Designing a minibinder against a TonB C-terminal domain-containing protein

The target is a TonB C-terminal domain-containing protein from Sediminicola sp. YIK13, possibly just one domain of it.

Target sequence: MKFKYLLLYTTMAAIFLLASCKEKKNDEKSNDQVELKREFSNKNMVPLIENCESDPTLSCLQNTISDIILEEAKKRKVSLINDTLQVEILVKYDGSTSILKNKTSNPLLEKISYDALSSLPEIEPAYTDFQNSYVNMSFSWFIIIQNDVLTNRIKE

Starting minibinder: GEVFIIQYYKKDLPPKNEAVPPPGEERIVKVNGDVYLVERLPDDDDDPDYPRVRWTKLKSKDDDDN

Computed backbone of the complex, before any changes:
Amino acid sequence: MKFKYLLLYTTMAAIFLLASCKEKKNDEKSNDQVELKREFSNKNMVPLIENCESDPTLSCLQNTISDIILEEAKKRKVSLINDTLQVEILVKYDGSTSILKNKTSNPLLEKISYDALSSLPEIEPAYTDFQNSYVNMSFSWFIIIQNDVLTNRIKE
Amino acid sequence: GEVFIIQYYKKDLPPKNEAVPPPGEERIVKVNGDVYLVERLPDDDDDPDYPRVRWTKLKSKDDDDN
């Protein structure tokens, strides 16, 4: 008599597939509610992180985030000999952030980057004079790390 | 170069906004001396209320000093 427990694999796989239904989009269905819980002072067309107050450029923002990721790797004592990471971030008009891309062949770096990007300091949203309002902005870049040093800092 | 995507909330758009081209169009926009190519991206079926516009920096004001 054979056990029928092999059929439980199919049910477990189906349950796993249902449980892995990803909440891919951050859906802001209530955008009609312009209820900002935080007051922002940024009037630049790029999002602003505190480190960039004297240089409110996209390159400063991207380099600051890259440094935060690298510092997290150092804090976890993970050596990054020759690694490439592709990052894309969405900064929403309400100051919230979403990770649109976090791509590397190094699974330790992937986890480090995900955790660092999920815990970023406050970033004020982009402001446009075209609407006199804060807007959503996304941007992507590569982070290249060799011997625990960021080697591709973004220039203006 | 510098490339970013702005999402505008569709219901807040003024009519005829040079920073939000019609679908299939692109514009040259100058902001504080910087020159950008502004391209209307296809609408996202999952976010139809957020027109997406890609901004590509063509020329910085600092480049004009040379």

All structures and outcomes here come from computation, not from experiment.

1. The binder is changed by V3I/I5S in its first strand, where Val3 grazes target Leu58 and Phe139, and Ile5 hydrogen-bonds backbone to backbone with target Ser138. Predicted binding is impaired, and no reliable pose emerges. Serine favors strands less than isoleucine and may loosen the pairing, though either mutation could be responsible.

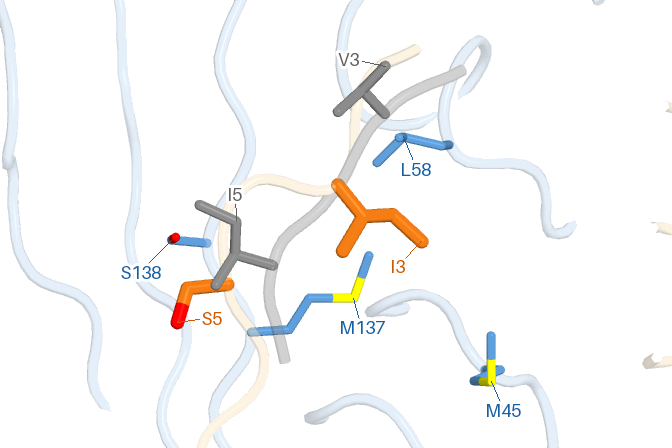
V3I/I5S near target Met45, Leu58, Met137 and Ser138, with old side chains gray, new ones orange and target residues blue. Throughout, dashed lines are the polar contacts of just the one model drawn; the text goes by what most predictions agree on, which may be fewer bonds.

2. A19D replaces a loop alanine that rests against target Phe130. With it in place, the binder is predicted to underperform the starting design and cannot be placed with confidence. A charged carboxylate is probably a poor neighbor for the nonpolar ring.

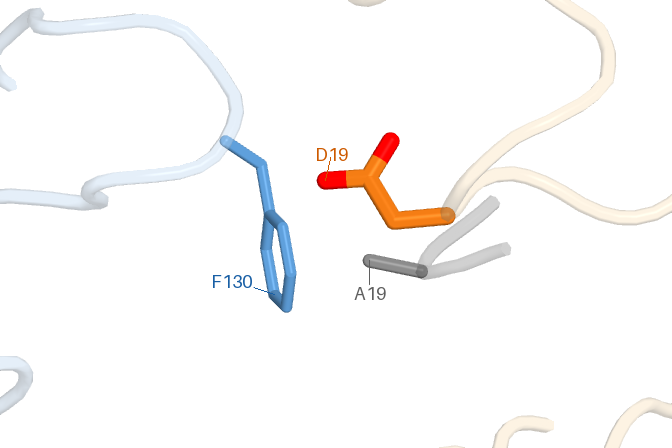
A19D beside target Phe130.

3. D46T alters a loop aspartate with no consistent target contact. The variant's predicted binding roughly parallels that of the starting design, which is retained. Thr46 also stays off the target, so this charge seems to matter little.

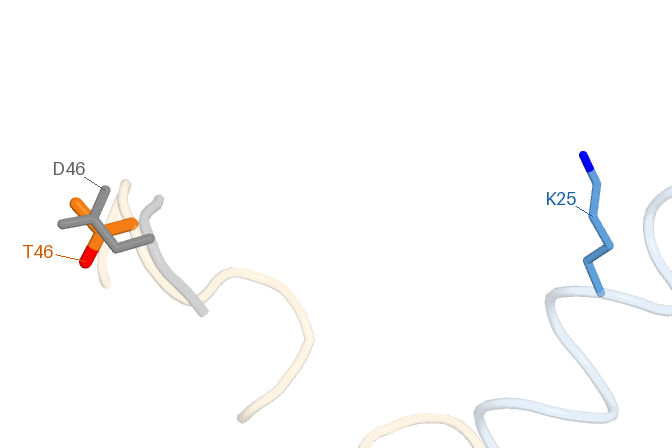
D46T with target Lys25.

4. P14S removes a loop proline that brushes target Phe130 and Gln131. Predicted binding is enhanced, making this the best design so far. Ser14 forms no steady contact in this model, so the benefit may be indirect, perhaps from a loop freed of proline's backbone constraint.

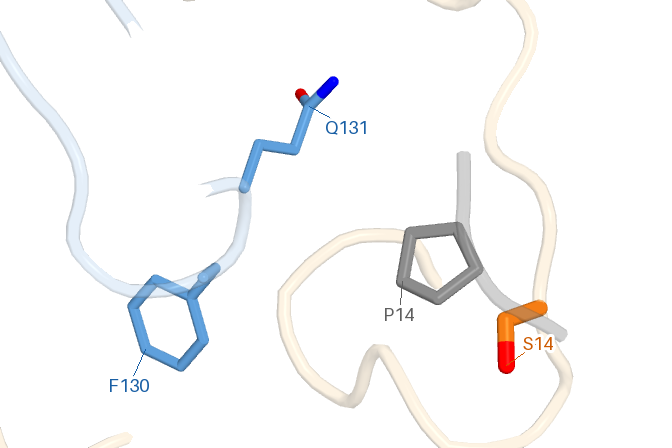
P14S near target Phe130 and Gln131.

5. G1P/D45P puts prolines at two loop positions, neither in lasting contact with the target. The binder is predicted to outperform the best design so far, and both mutations join P14S. Neither proline engages the target. Stiffer loops could help, but the two contributions cannot be separated.

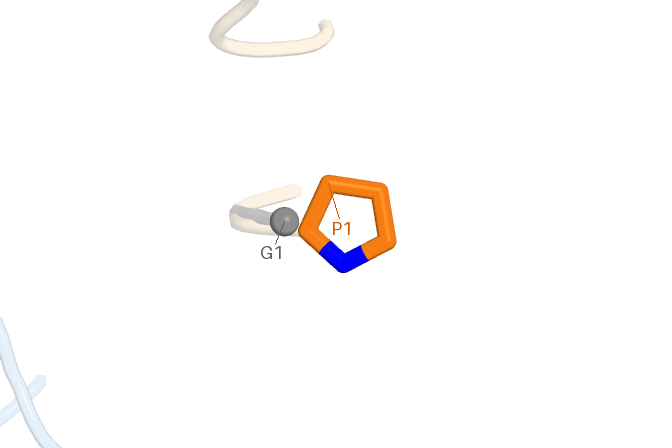
G1P, with the old binder overlaid on the new pose and no target residue close enough to draw.

6. K10N replaces a loop lysine that has no regular partner on the target. Predicted binding falls far below that of the best design so far. The backbone of Asn10 hydrogen-bonds to target Asn136, but the binder sits in a different pose. The new bond may simply belong to a poorer arrangement.

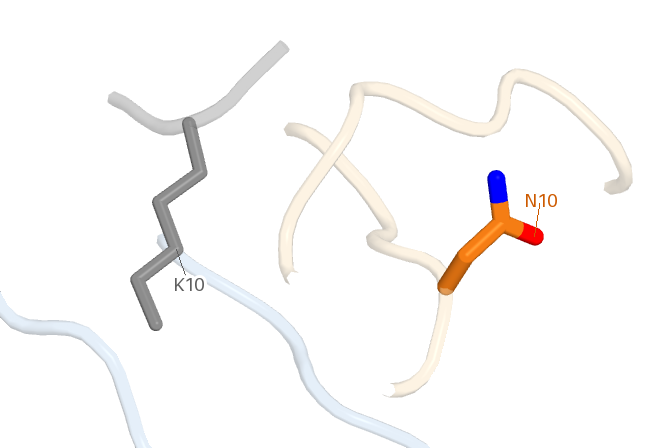
K10N, with the old binder overlaid on the new pose and no target residue in range.

7. P15Y/V29N changes a loop proline with no steady contact and a second-strand valine that packs against target Phe130. Predicted binding is greatly impaired. Tyr15 finds no partner, and Asn29 only skims target Asn42. In the shifted pose, binder Gln7 and Ala19 gain packing on target Asn136 and Gln131 respectively, but Ala19 loses Phe130, and binder Val31 loses both Phe130 and target Met45. Disruption of this hydrophobic cluster is a likely cause, though neither mutation is isolated.

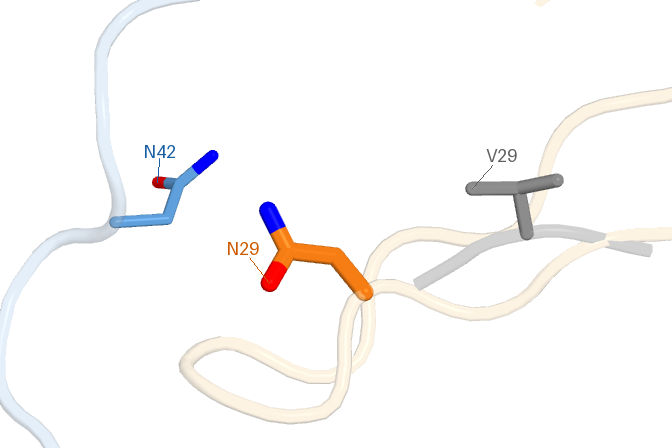
V29N near target Asn42, with the old binder overlaid on the new pose.

8. V29W enlarges the same valine beside target Phe130. The binder is expected to underperform the best design so far. Trp29 still touches Phe130, but the pose shifts. Together with the asparagine variant, this suggests that the position needs a side chain both nonpolar and compact.

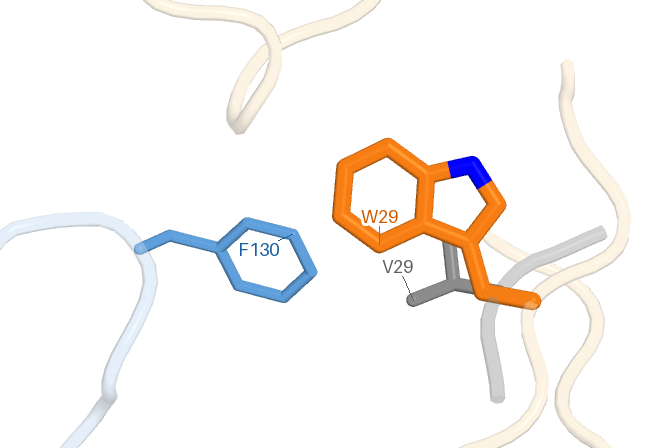
V29W beside target Phe130, with the old binder overlaid on the new pose.

9. D12L/V31Y replaces a loop aspartate that lightly touches target Gln131 and a second-strand valine bridging target Met45 and Phe130. Predicted binding trails the best design so far. In a different pose, Leu12 has no steady contact, while Tyr31 keeps Met45 but trades Phe130 for target Val46. Tyrosine may be too large for the bridge, although D12L could contribute.

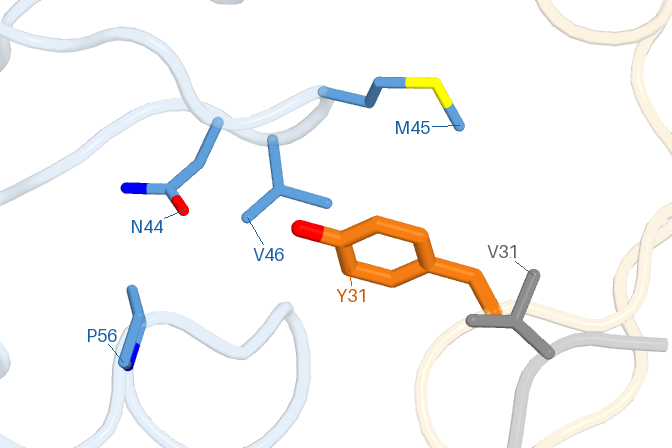
V31Y near target Asn44, Met45, Val46 and Pro56, with the old binder overlaid on the new pose.

10. I5N/E18M changes the isoleucine paired with target Ser138 and a loop glutamate at the fringe of target Phe130. Predicted binding suffers severely, and no dependable pose is found. Asparagine, like serine, may support the strand poorly, but the effect of Met18 is unresolved.

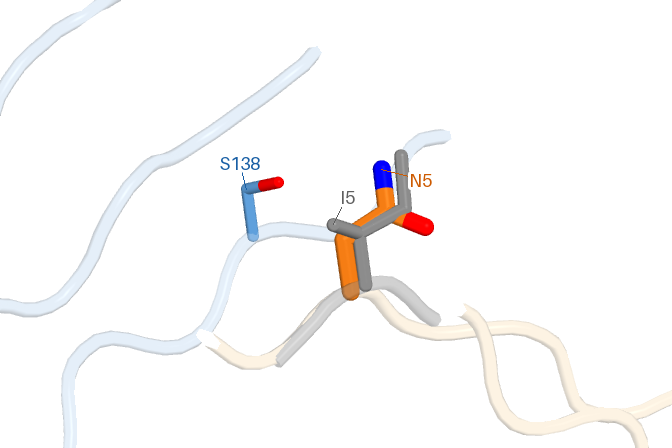
I5N beside target Ser138.

11. S14I replaces the serine introduced earlier, which has no steady contact at this stage. The binder is predicted to do far worse than the best design so far. Ile14 gains no contact, and binder Val31 loses target Met45. Since serine beats both proline and isoleucine, this loop seems to prefer a small, polar, less constrained residue.

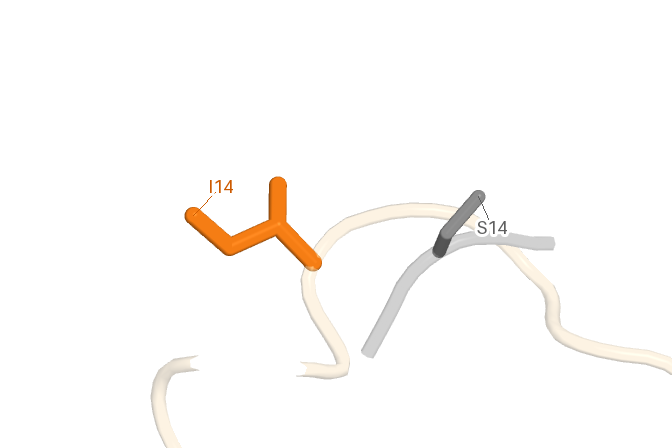
S14I, with the old binder overlaid on the new pose and no target residue nearby.

12. F4Y/I5L alters Phe4, which lies against target Met45, Leu58 and Met137, and Ile5, the partner of target Ser138. Predicted binding is far weaker than in the best design so far, with no trustworthy pose. Even conservative changes can be costly: tyrosine may push a hydroxyl into a nonpolar patch, and leucine lacks the beta branching that favors strands. Either could explain the loss.

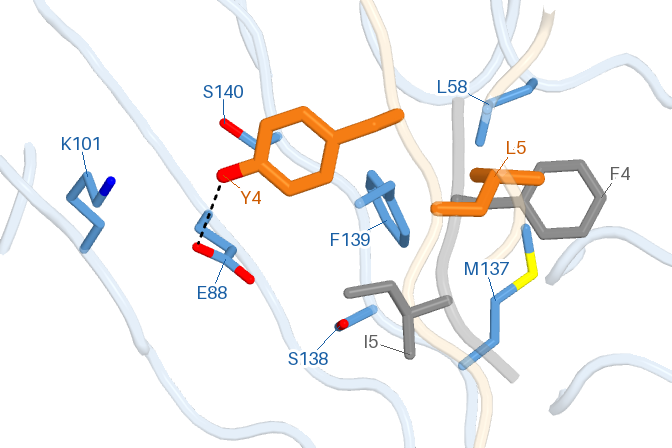
F4Y/I5L among target residues including Leu58, Met137, Ser138 and Phe139.

13. Y9H replaces a loop tyrosine that now leans on target Tyr93. Predicted binding is enhanced, and this becomes the best design so far, alongside G1P/P14S/D45P. His9 makes no steady contact, so the contacts do not explain the gain, though the aromatic packing appears dispensable.

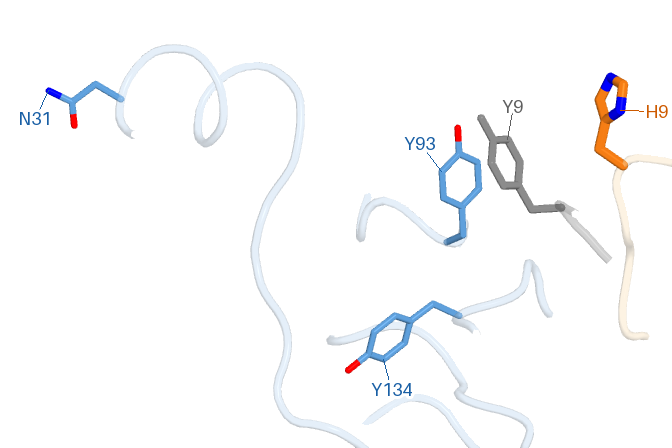
Y9H near target Asn31, Tyr93 and Tyr134.

14. A19V enlarges the alanine against target Phe130. The binder is predicted to underperform the best design so far by a wide margin. Val19 reaches target Phe40 as well as Phe130, and binder Phe4 regains target Met45, but the pose shifts and binder Trp55 loses Phe130. With aspartate also disfavored, there may be room here for little more than a methyl group.

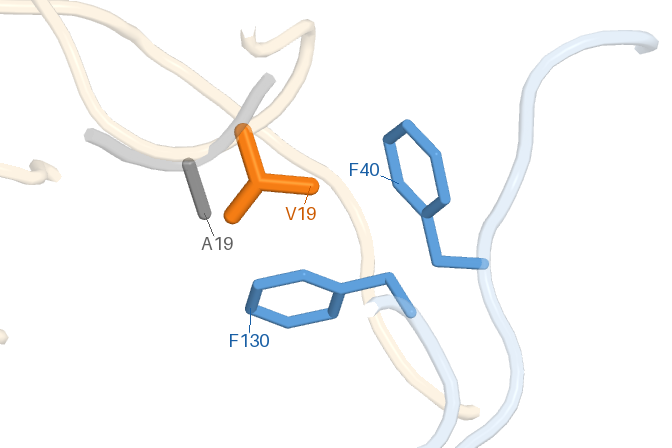
A19V near target Phe40 and Phe130, with the old binder overlaid on the new pose.

15. I5Y/I6V changes Ile5, paired with target Ser138, and Ile6, which covers target Val135 and Met137. Predicted binding lags far behind the best design so far. Tyr5 keeps the backbone bond, but the shorter Val6 reaches only Val135. Binder Glu18 gains packing on target Phe130, while binder Val31 and Tyr36 lose target Met45. Thinner packing around the methionines is a plausible cause, and either mutation may play a part.

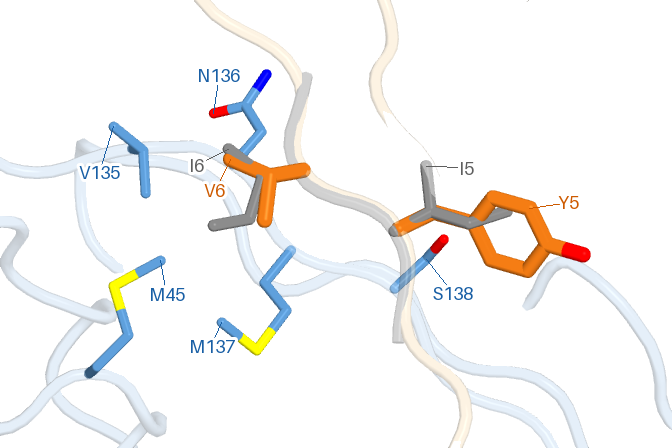
I5Y/I6V near target Met45, Val135, Asn136, Met137 and Ser138.

16. I6Q puts a polar residue in place of the isoleucine on target Val135 and Met137. Predicted binding is impaired. Gln6 keeps both contacts and hydrogen-bonds to the backbone of target Met45. The pose shifts, with binder Asn32 bonding to the backbones of target Phe40 and Asn42, and binder Tyr36 leaving Met45. The added hydrogen bonds apparently do not make up for isoleucine's nonpolar fit.

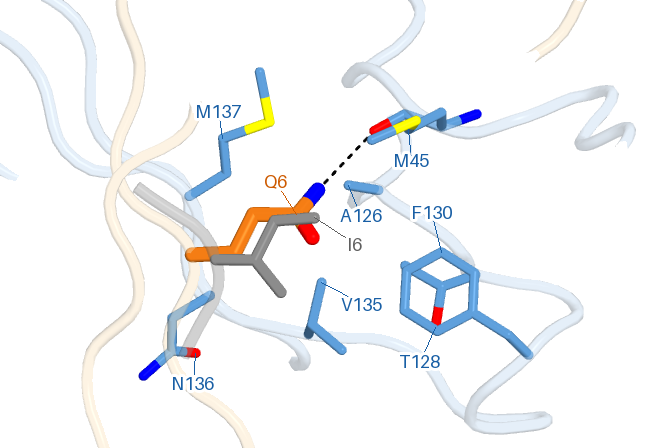
I6Q among target residues including Met45, Phe130, Val135 and Met137, with the old binder overlaid on the new pose.

The best design overall carries G1P/Y9H/P14S/D45P. It is predicted to bind far better than the starting design, with a confidently modelled interface.

Final sequence: PEVFIIQYHKKDLSPKNEAVPPPGEERIVKVNGDVYLVERLPDDPDDPDYPRVRWTKLKSKDDDDN

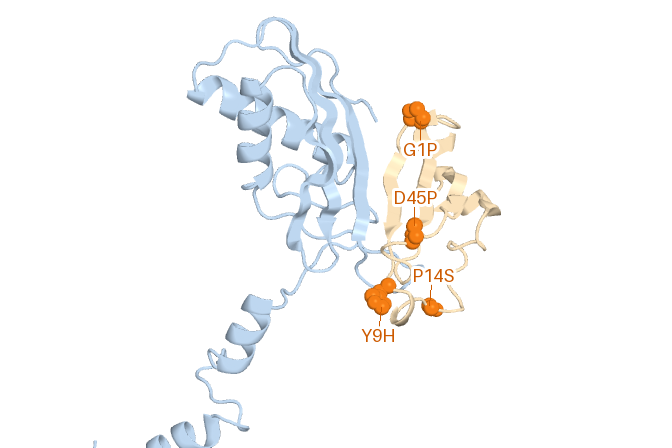
The final complex, with the target pale blue, the binder pale orange and side chains that differ from the start as orange spheres.

The predictions favor a binder whose first strand pairs with the target's, through backbone bonds from Ile5 to target Ser138 and from Gln7 to target Asn136. Nonpolar side chains back this pairing: binder Phe4 on target Leu58 and Met137, and binder Ile6 on target Val135 and Met137. Isoleucine is favored at 6 and is the safest choice at 5, although every replacement at 5 comes with a second mutation.

Target Met45 and Phe130 are best met by a close-fitting hydrophobic cluster, with compact Ala19, Val29 and Val31 beside aromatic Tyr36 and Trp55. In the final model, target Gln131 also hydrogen-bonds with binder Asn17 and the backbones of binder Asp12 and Ser14.

The predicted gains all come from loops, with serine at 14, histidine at 9 and the prolines at 1 and 45 taken together. The predictions argue against replacing Lys10 with asparagine, adding bulk or polarity at 19 or 29, and accepting new contacts that pull the binder off target Met45 or Phe130.